# Shaping an antibody Fv against Engulfment and cell motility protein 2-like

An asparagine in a short loop of the target, Engulfment and cell motility protein 2-like, lies where the antibody's two chains meet. The heavy chain reaches from there across neighbouring strands and loops, while the light chain extends to a helix. The structures and effects described here all come from computational prediction, and no binding was measured.

Target sequence: MPPPPPPPDIVKVAVEWPGANAQLLEFDQKRPLVSIIKEVCDGWSLPNPEYYTLRYADGAQLYITEQTRGDIKNGTILQLAVSPVGLG

Starting Fv: VH: DVQLVESGGGLVQPGGSRKLSCAASGFTFSSYNMHWVRQAPEMGLEWVAYINRAGSDKYYGDTVKGRFTISRDNPKNTLFLQMTSLRSEDTAMYYCAREDFNFEDFNKEIGYWGQGTSVTVSS VL: NIMLTQSPSSLAVSAGERVTMSCKSTQSLTNNINRQNYLAWYQQKPGQSPKLLIYWASTRASGVPDRFTGSGSGTDFTLTINSVQPEDLAVYYCHQNLNSVTFGGGTKLEIK

Backbone model:
């Protein structure tokens, strides 16, 4: 079987802050996840980006990790959420 | 045709409790985030609460936090607001509202509102 | 907490006149990355629930007549009705949803 095609470098997603609006994010698969989270926080003027992470807005609301980020498709709705691993 | 019909309002004494309902029809209720917004004559519109489509995320305005609980029953297409420790300043028309998502520009707004149900907190 | 202040609290004009009303925010409503202004306008006619009129400061919602124009950015926003019609009798509310949700106190428009 031929290998699956590589994921696109950039996918267009919506990132919501729950209860408020959303922002369009061009999710760049080559950028570190922490850098993307900081950008999202900056857009909403949220301090301390290290307290946050991204998760799917729907279903089991799984958190996005460096290992799973390639599964994100155009039109996915993500959500900014307080990180479950706690504050360092 | 989208419809949101609120019910359960009425007269209640201070310190009392009331559970509001909102029956949804004409759209796939389980696919939409929902809000409660209230309107007192002297205060205008005030956002009260938010619940996501799955019912797993809930947020409240500062004036009702700790006293009100939003919930939903997706199989029954119903949104709820449980109000406790009611005060005279909770007197308002309470609107059930659907959050709309525009797939062309990714904007989210409170795009469809019910007709409201009135709650009066008075002796 | 982002607070919204609307002015005037009320006004009366004749049909066909141009009306402007103001909404001012205690904090910038501009998203620092996409540069959109997260300010909306709602119209509430007597006896009716609010209806979305304008979002992102200047984008008309579906079905809104083009006599309604939103403008402004940052902290200062304006709703303009270029030729007021009798059916425009309403209270107009501004609303922000940048990172929380608040409404202004409203501007009541009356038609003489």
């Amino acid at each position: 079987m031929p290998p699956p095609p590589p994921p696109p470098d950039i996918v267009k997603v919506a990132v919501e802050w729950p209860g408020a609006n959303a922002q369009l994010l061009e999710f760049d698969q080559k950028r570190p996840l922490v850098s993307i989270i900081k950008e999202v926080c900056d857009g909403w003027s949220l301090p301390n980006p290290e307290y946050y992470t991204l998760r799917y807005a729907d279903g089991a609301q799984l958190y996005i990790t460096e290992q799973t980020r390639g599964d994100i498709k155009n039109g996915t709705i993500l959500q900014l959420a307080v990180s479950p691993v706690g504050l360092g | 045709d989208v419809q949101l019909v609120e019910s359960g309002g009425g007269l209640v004494q201070p310190g009392g409790s009331r559970k509001l309902s909102c029956a949804a029809s004409g759209f796939t209720f389980s696919s939409y985030n929902m809000h409660w917004v209230r309107q007192a004559p002297e205060m205008g519109l005030e956002w009260v609460a938010y619940i996501n489509r799955a019912g797993s995320d809930k947020y409240y305005g500062d004036t009702v936090k700790g006293r009100f609980t939003i919930s939903r029953d997706n199989p029954k297409n119903t949104l709820f607001l449980q109000m406790t420790s009611l005060r005279s300043e909770d007197t308002a028309m309470y609107y059930c509202a659907r959050e709309d998502f525009n797939f062309e520009d990714f904007n989210k707004e409170i795009g469809y509102w019910g007709q409201g149900t009135s709650v009066t907190v008075s002796s | 907490n982002i607070m919204l202040t609307q002015s005037p609290s009320s006004l009366a004009v004749s049909a066909g006149e141009r009306v402007t009303m103001s909404c001012k925010s205690t904090q910038s409503l501009t998203n620092n990355i996409n540069r959109q202004n997260y300010l909306a306008w709602y119209q509430q006619k007597p006896g009716q629930s609010p209806k979305l009129l304008i979002y992102w400061a200047s984008t008309r919602a579906s079905g809104v007549p083009d006599r309604f124009t939103g403008s402004g950015s940052g902290t200062d926003f304006t709703l303009t009705i270029n030729s007021v019609q009798p059916e425009d009798l309403a209270v107009y509310y501004c609303h922000q949803n940048l990172n929380s949700v608040t409404f202004g106190g409203g501007t009541k428009l009356e038609i003489k």

Numbering runs sequentially along each chain, not by an antibody scheme. Each design is compared with its parent, the best design so far.

## CDR-H2 and CDR-L3

Design 1 is heavy-chain Tyr59Ser + light-chain Leu98Asp. The tyrosine rests on target Pro18, while the leucine lies against target Trp44 and hydrogen-bonds to it through its own backbone. The pair is predicted to diminish binding sharply. No reliable pose emerges, possibly because small polar side chains cover these rings poorly.

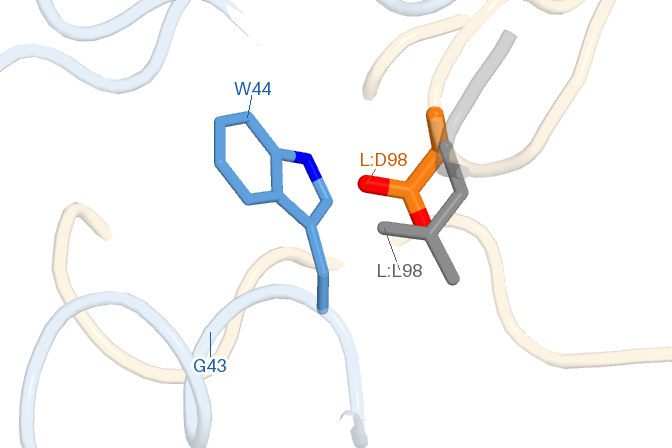
Light-chain Leu98Asp beside target Gly43 and Trp44, with the old side chain gray, the new one orange and target residues blue. The close-ups each come from a single predicted structure, whose polar contacts are dashed; the text follows the consensus of the predictions, so the two can differ.

Design 2 combines heavy-chain Asp57Glu + light-chain Val101Pro. The aspartate forms a salt bridge with target Arg55 and hydrogen-bonds to target Gln61 and Gln79; the valine grazes target Gly19 and Ala20. Predicted binding is much weaker, with no dependable pose. The longer acid may overshoot its partners, or proline may distort CDR-L3.

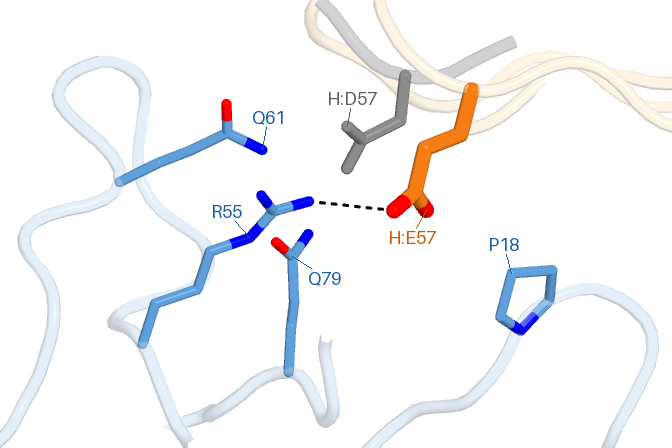
Heavy-chain Asp57Glu with target Arg55, Gln61 and Gln79.

Design 3 makes heavy-chain Arg53Tyr + Phe103Asn + Phe106Gly. The arginine pairs with target Asp58, heavy-chain Phe103 has no lasting contact, and heavy-chain Phe106 covers target Ala14 and Leu24. These edits are predicted to boost binding and are carried forward. The tyrosine lies against target Asp58 and hydrogen-bonds to the target Gly59 backbone, the asparagine stays free, and the glycine only skims the surface. Ring packing may outweigh the lost salt bridge, though no edit is tested alone.

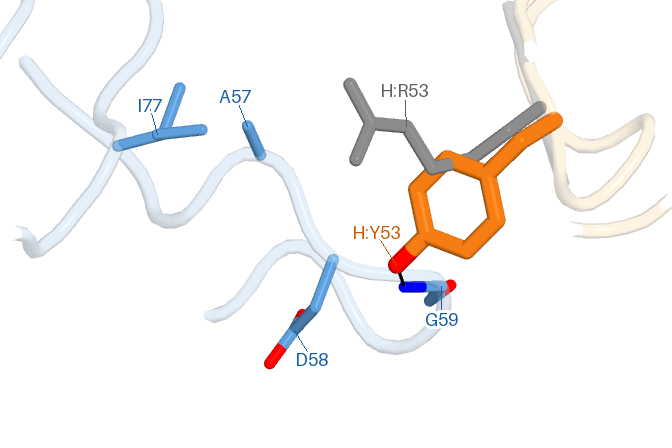
Heavy-chain Arg53Tyr with target Ala57, Asp58 and Gly59.

Design 4 introduces heavy-chain Ser56Gly + light-chain Asn97Glu. The serine brushes target Gly59 and Gln61; the asparagine sits against target Ala20 and Asn21, hydrogen-bonding to the latter. This Fv is predicted to bind far more weakly and cannot be placed reliably. A longer, charged side chain may fit the target loop badly.

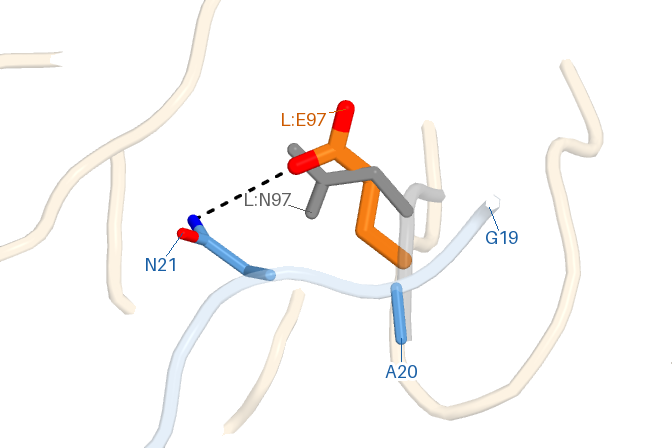
Light-chain Asn97Glu with target Gly19, Ala20 and Asn21.

## The light chain between loop and helix

Design 5 carries light-chain Ile33Leu + Asn99Leu. The isoleucine touches target Glu39 and Gly43; the asparagine contacts target Trp17 and Trp44, hydrogen-bonding to the latter's backbone. The design is predicted to bind more tightly and becomes the parent. Light-chain Leu33 keeps the target Glu39 contact. Light-chain Leu99 retains a backbone hydrogen bond to target Trp17 and nestles against both tryptophans and target Leu46. This hydrophobic patch plausibly suits leucine better than an amide, although nearby contacts also rearrange.

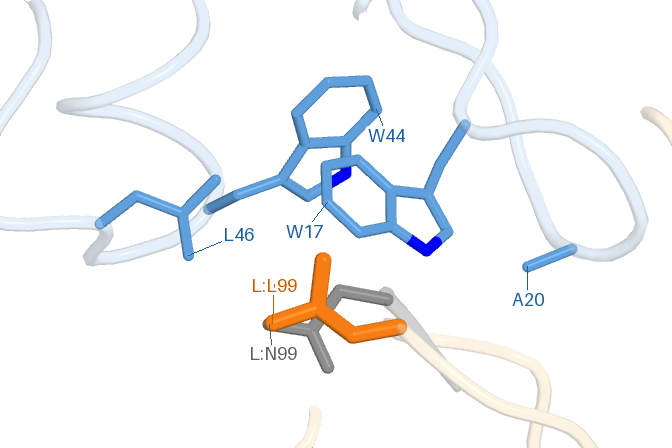
Light-chain Asn99Leu with target Trp17, Trp44 and Leu46.

Design 6 is heavy-chain Glu99Ala + light-chain Asn97Arg. The glutamate lies near the like-charged target Glu16, and the asparagine holds target Ala20 and Asn21. A large loss of binding is predicted. The charge conflict disappears, but arginine gives up the packing and backbone-to-backbone hydrogen bond with target Asn21, which may cost more than the relief is worth.

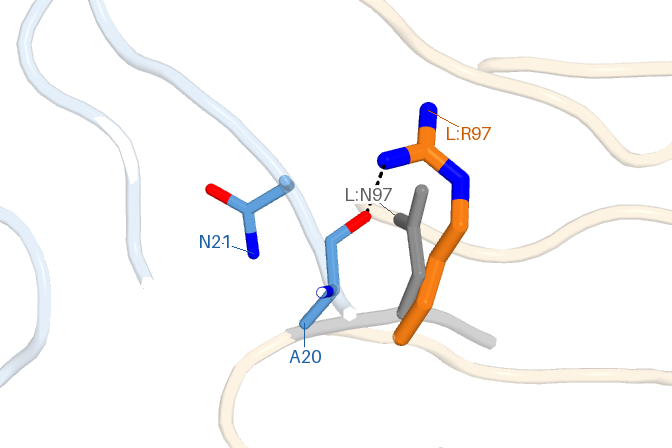
Light-chain Asn97Arg with target Ala20 and Asn21.

Design 7 makes light-chain Asn31Asp + Tyr38Ala + Leu98Gln. The asparagine hydrogen-bonds to target Gln23 and Gly43, the tyrosine touches target Asn21 and bonds to the target Ala22 backbone, and the leucine's backbone bonds to target Asn21. Together the edits are predicted to diminish binding greatly. Glutamine still bonds to target Asn21, but the other edited positions lose their hydrogen bonds, probably because aspartate and alanine lack side-chain donors.

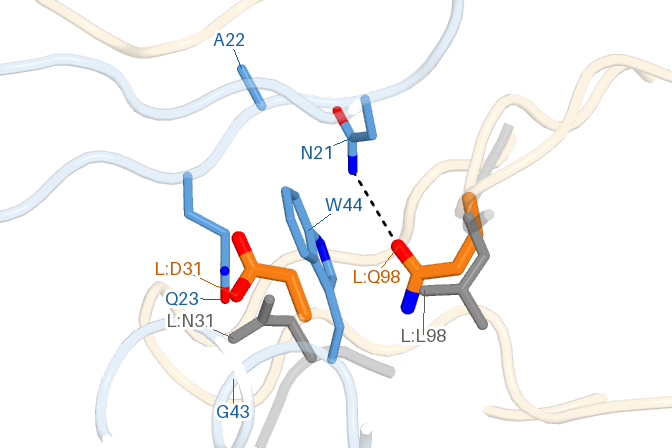
Light-chain Asn31Asp + Leu98Gln with target Asn21, Gln23, Gly43 and Trp44.

Design 8 pairs heavy-chain Glu104Gln + light-chain Tyr38Phe. The glutamate only grazes target Leu24, while the tyrosine meets target Asn21 and Ala22. This Fv is predicted to bind more weakly. Phenylalanine keeps the packing but loses the hydrogen bond to the target Ala22 backbone, suggesting that the hydroxyl helps in this parent.

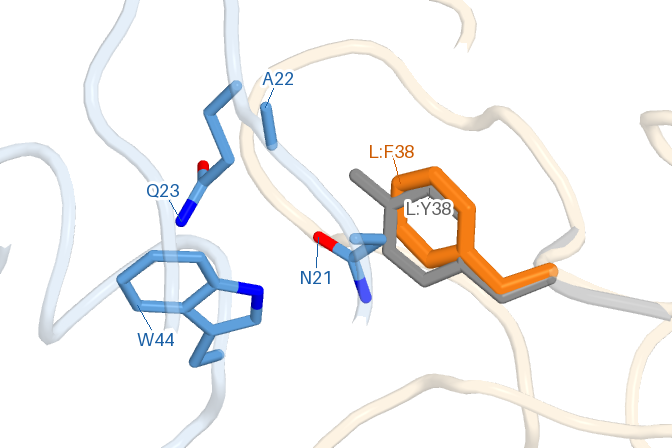
Light-chain Tyr38Phe with target Asn21 and Ala22.

Design 9 is light-chain Asn34Gly + Leu98Phe. The asparagine brushes target Gln23, and the leucine now offers just a backbone hydrogen bond to target Asn21. The pair is predicted to boost binding, and both edits are kept. Glycine makes no lasting contact, while phenylalanine preserves the bond and leans on target Trp44. Aromatic packing is a plausible reason, but contacts also appear elsewhere, including a hydrogen bond from heavy-chain Asn103 to the target Gly75 backbone.

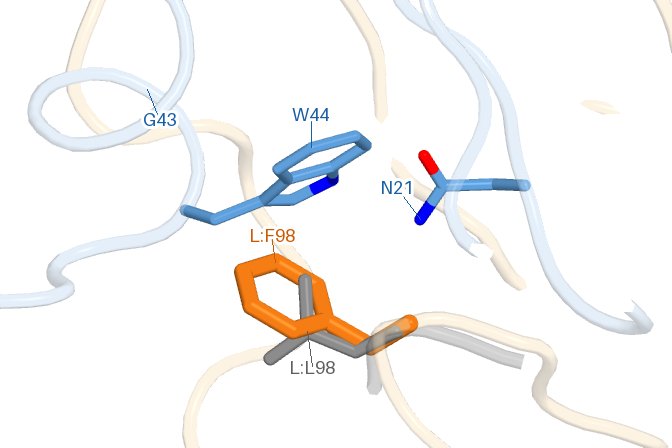
Light-chain Leu98Phe with target Asn21, Gly43 and Trp44.

## Both chains around the central loop

Design 10 combines heavy-chain Tyr53Lys + light-chain Tyr38Leu. The first tyrosine covers target Ala57 and Asp58, bonding to the latter's backbone; the second rests on target Asn21. Weaker binding is predicted. Lysine scarcely reaches target Asp58 despite its opposite charge, while leucine still touches target Asn21. The lost heavy-chain ring contacts may explain the decline.

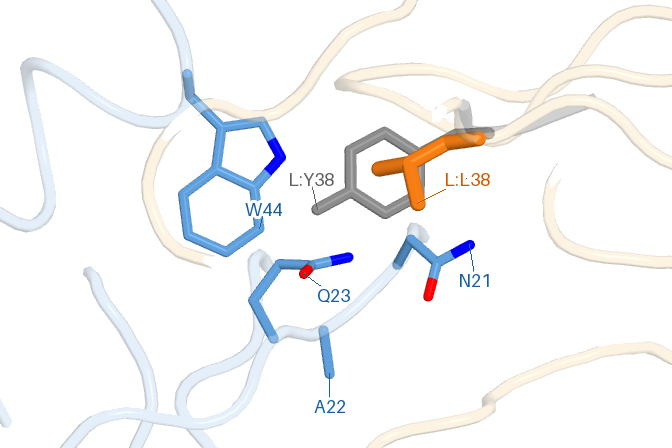
Light-chain Tyr38Leu with target Asn21, Ala22 and Gln23.

Design 11 introduces heavy-chain Lys108Gly + light-chain Ala57Asp. The lysine forms a salt bridge with target Glu16, bonds to the backbone of target Trp17 and Ala20, and lies along target Ala20 and Asn21. The alanine has no consistent partner. Predicted binding falls steeply, and no trustworthy pose remains. The likelier cause is glycine, which supplies neither the lysine's charge nor its reach.

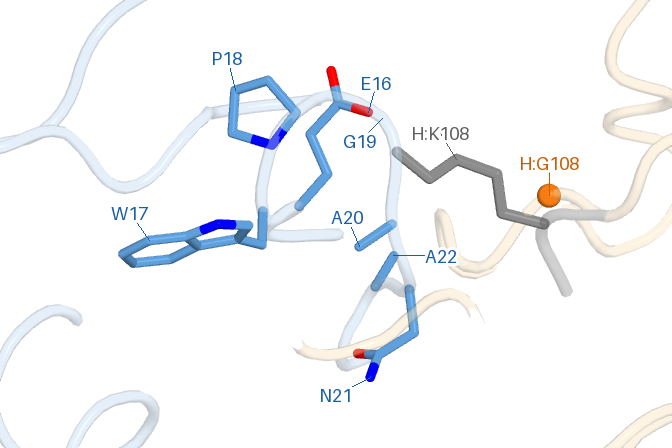
Heavy-chain Lys108Gly laid onto the parent's pose, with target Glu16, Trp17, Ala20 and Asn21.

Design 12 makes light-chain Tyr38Arg + Leu99Phe. The tyrosine touches target Asn21, and the leucine sits among target Trp17, Trp44 and Leu46. The Fv is predicted to bind much more weakly, and its placement is uncertain. Phenylalanine may overfill the patch, or arginine may be a poor substitute for the tyrosine ring.

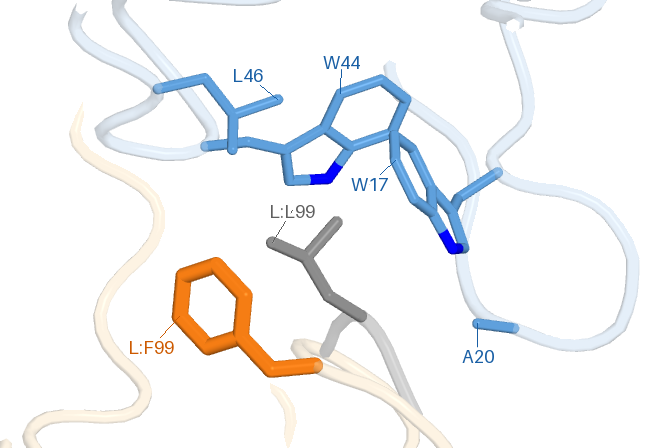
Light-chain Leu99Phe laid onto the parent's pose, with target Trp17, Trp44 and Leu46.

Design 13 is heavy-chain Tyr50Met + light-chain Phe98Tyr. The original tyrosine covers target Pro18 and Gly19, and the phenylalanine meets target Trp44 and Asn21. Predicted binding is essentially unchanged, so the parent stays. Methionine contacts only target Gly19. The new tyrosine still rests on target Trp44 and bonds to its backbone, but the bond to target Asn21 is gone. Gains and losses may cancel.

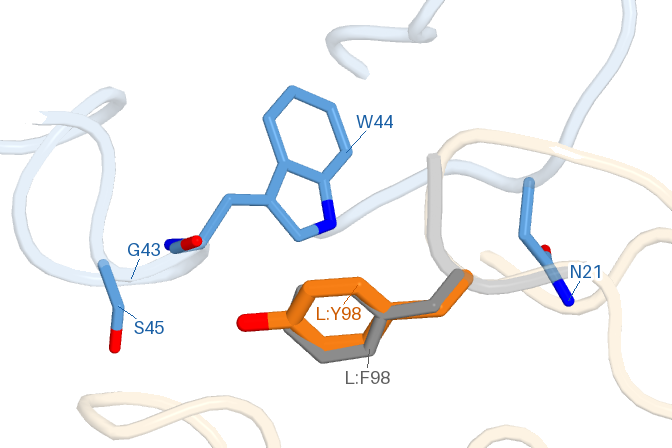
Light-chain Phe98Tyr with target Asn21, Trp44 and Ser45.

Design 14 pairs heavy-chain Lys108Tyr + light-chain Phe98Leu. The lysine engages target Glu16 and the adjoining loop, while the phenylalanine lies on target Trp44. The edits are predicted to diminish binding severely, leaving no credible pose. Because earlier parents dock with this leucine, suspicion falls mainly on replacing the lysine with a bulky, neutral ring.

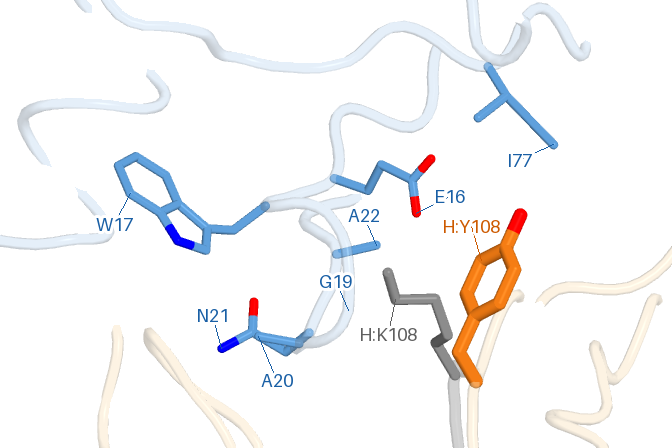
Heavy-chain Lys108Tyr laid onto the parent's pose, with target Glu16, Trp17 and Asn21.

## The central loop and its flanking strands

Design 15 carries heavy-chain Asn33Glu + Asn52Gly. The first asparagine grazes target Glu16, and the second bonds to the target Ala57 backbone. Binding is predicted to stay about level, and neither edit is kept. Glutamate bonds to the target Gly19 backbone but brings a like charge near target Glu16, while glycine loses contact. These shifts and others nearby appear to balance.

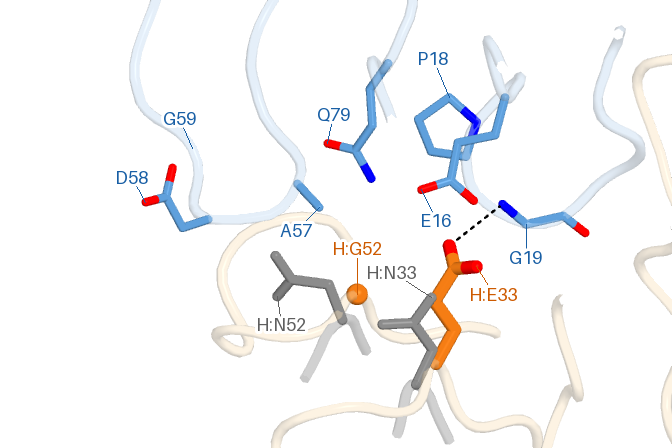
Heavy-chain Asn33Glu + Asn52Gly with target Glu16, Gly19 and Ala57.

Design 16 combines heavy-chain Asn52Trp + heavy-chain Asp57Trp + light-chain Asn31Gln. The old residues engage, respectively, the target Ala57 backbone, target Arg55, and target Gln23 and Gly43. Far weaker binding is predicted. Both tryptophans find surface to cover, including target Gln61, and glutamine keeps its predecessor's partners. The added bulk probably fails to repay the lost backbone hydrogen bond and the salt bridge to target Arg55.

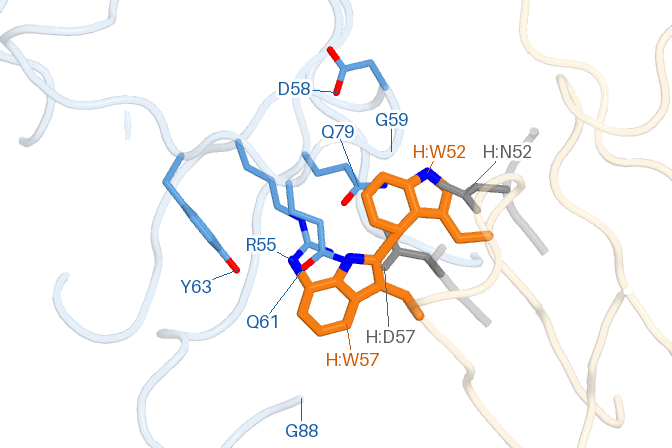
Heavy-chain Asn52Trp + Asp57Trp with target Arg55, Gly59, Gln61 and Gln79.

Design 17 makes light-chain Tyr38Asp + Asn97Phe. Both old residues press against target Asn21, and the asparagine also pairs with its backbone. This Fv is predicted to bind much more weakly, without a reliable pose. A new charge and a displaced bulk may disturb the close fit around the loop.

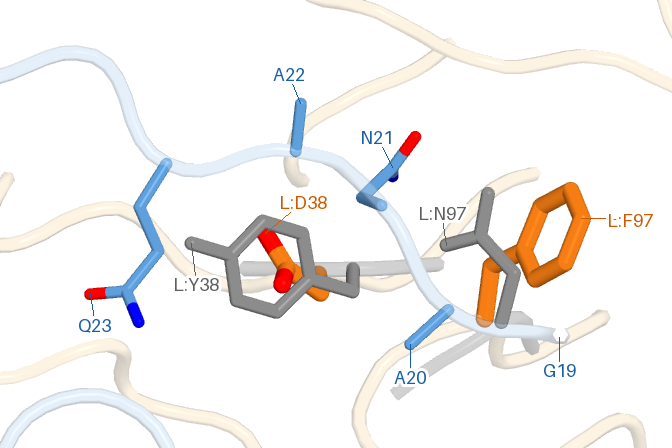
Light-chain Tyr38Asp + Asn97Phe with target Ala20, Asn21 and Ala22.

Design 18 is heavy-chain Phe101Arg + light-chain Asn97Ile. The phenylalanine spans target Ala14, Glu16, Ala22 and Ile77, and the asparagine holds target Ala20 and Asn21. The pair is predicted to diminish binding greatly, and no convincing pose forms. Arginine may be ill suited to a largely nonpolar patch, or branched isoleucine may crowd the loop.

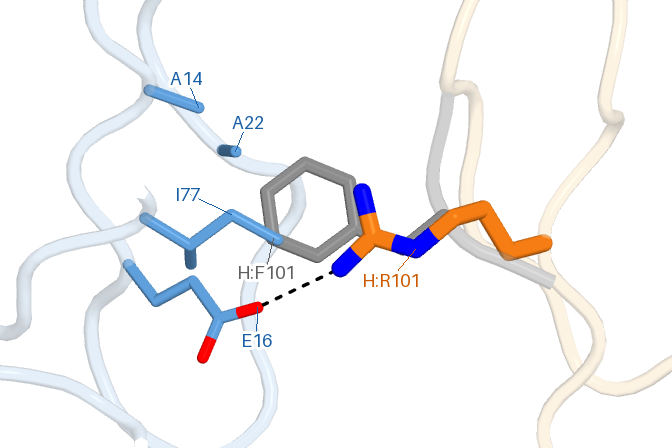
Heavy-chain Phe101Arg with target Ala14, Glu16, Ala22 and Ile77.

## The whole interface

Design 9 is the best overall and is predicted to bind far more tightly than the starting Fv. It carries heavy-chain Arg53Tyr + Phe103Asn + Phe106Gly and light-chain Ile33Leu + Asn34Gly + Leu98Phe + Asn99Leu, and its interface is modelled with confidence.

Final Fv: VH: DVQLVESGGGLVQPGGSRKLSCAASGFTFSSYNMHWVRQAPEMGLEWVAYINYAGSDKYYGDTVKGRFTISRDNPKNTLFLQMTSLRSEDTAMYYCAREDFNNEDGNKEIGYWGQGTSVTVSS VL: NIMLTQSPSSLAVSAGERVTMSCKSTQSLTNNLGRQNYLAWYQQKPGQSPKLLIYWASTRASGVPDRFTGSGSGTDFTLTINSVQPEDLAVYYCHQNFLSVTFGGGTKLEIK

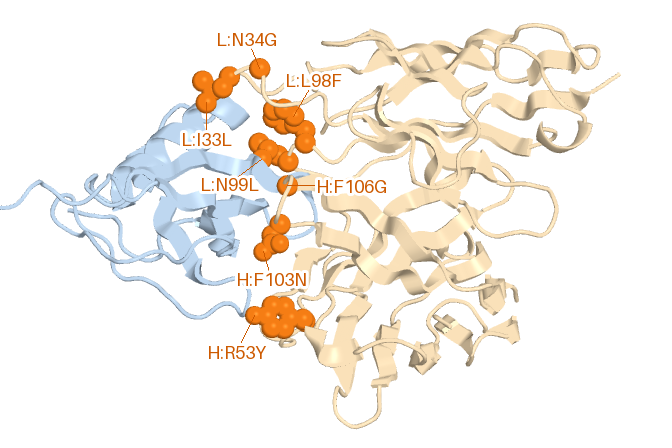
The final complex, with the target pale blue, the binder pale orange and side chains that differ from the start as orange spheres.

At the target's central loop, the predictions favor a long, positive side chain, heavy-chain Lys108, facing target Glu16, with compact light-chain Asn97 and aromatic light-chain Tyr38 against target Asn21. Every design replacing one of these is predicted to bind more weakly, although each also carries other edits.

Toward the helix, they favor leucine at light-chain 99 against the target tryptophans, an aromatic ring at light-chain 98, and a hydrogen-bond donor at light-chain 31. On the other side, they favor rings at heavy-chain 53 and 101 and a short acid, heavy-chain Asp57, opposite target Arg55.

The predictions argue against new charge or bulk around target Asn21, against stripping hydrogen-bond donors there, and against trading the salt bridges to target Glu16 or Arg55 for large aromatic side chains.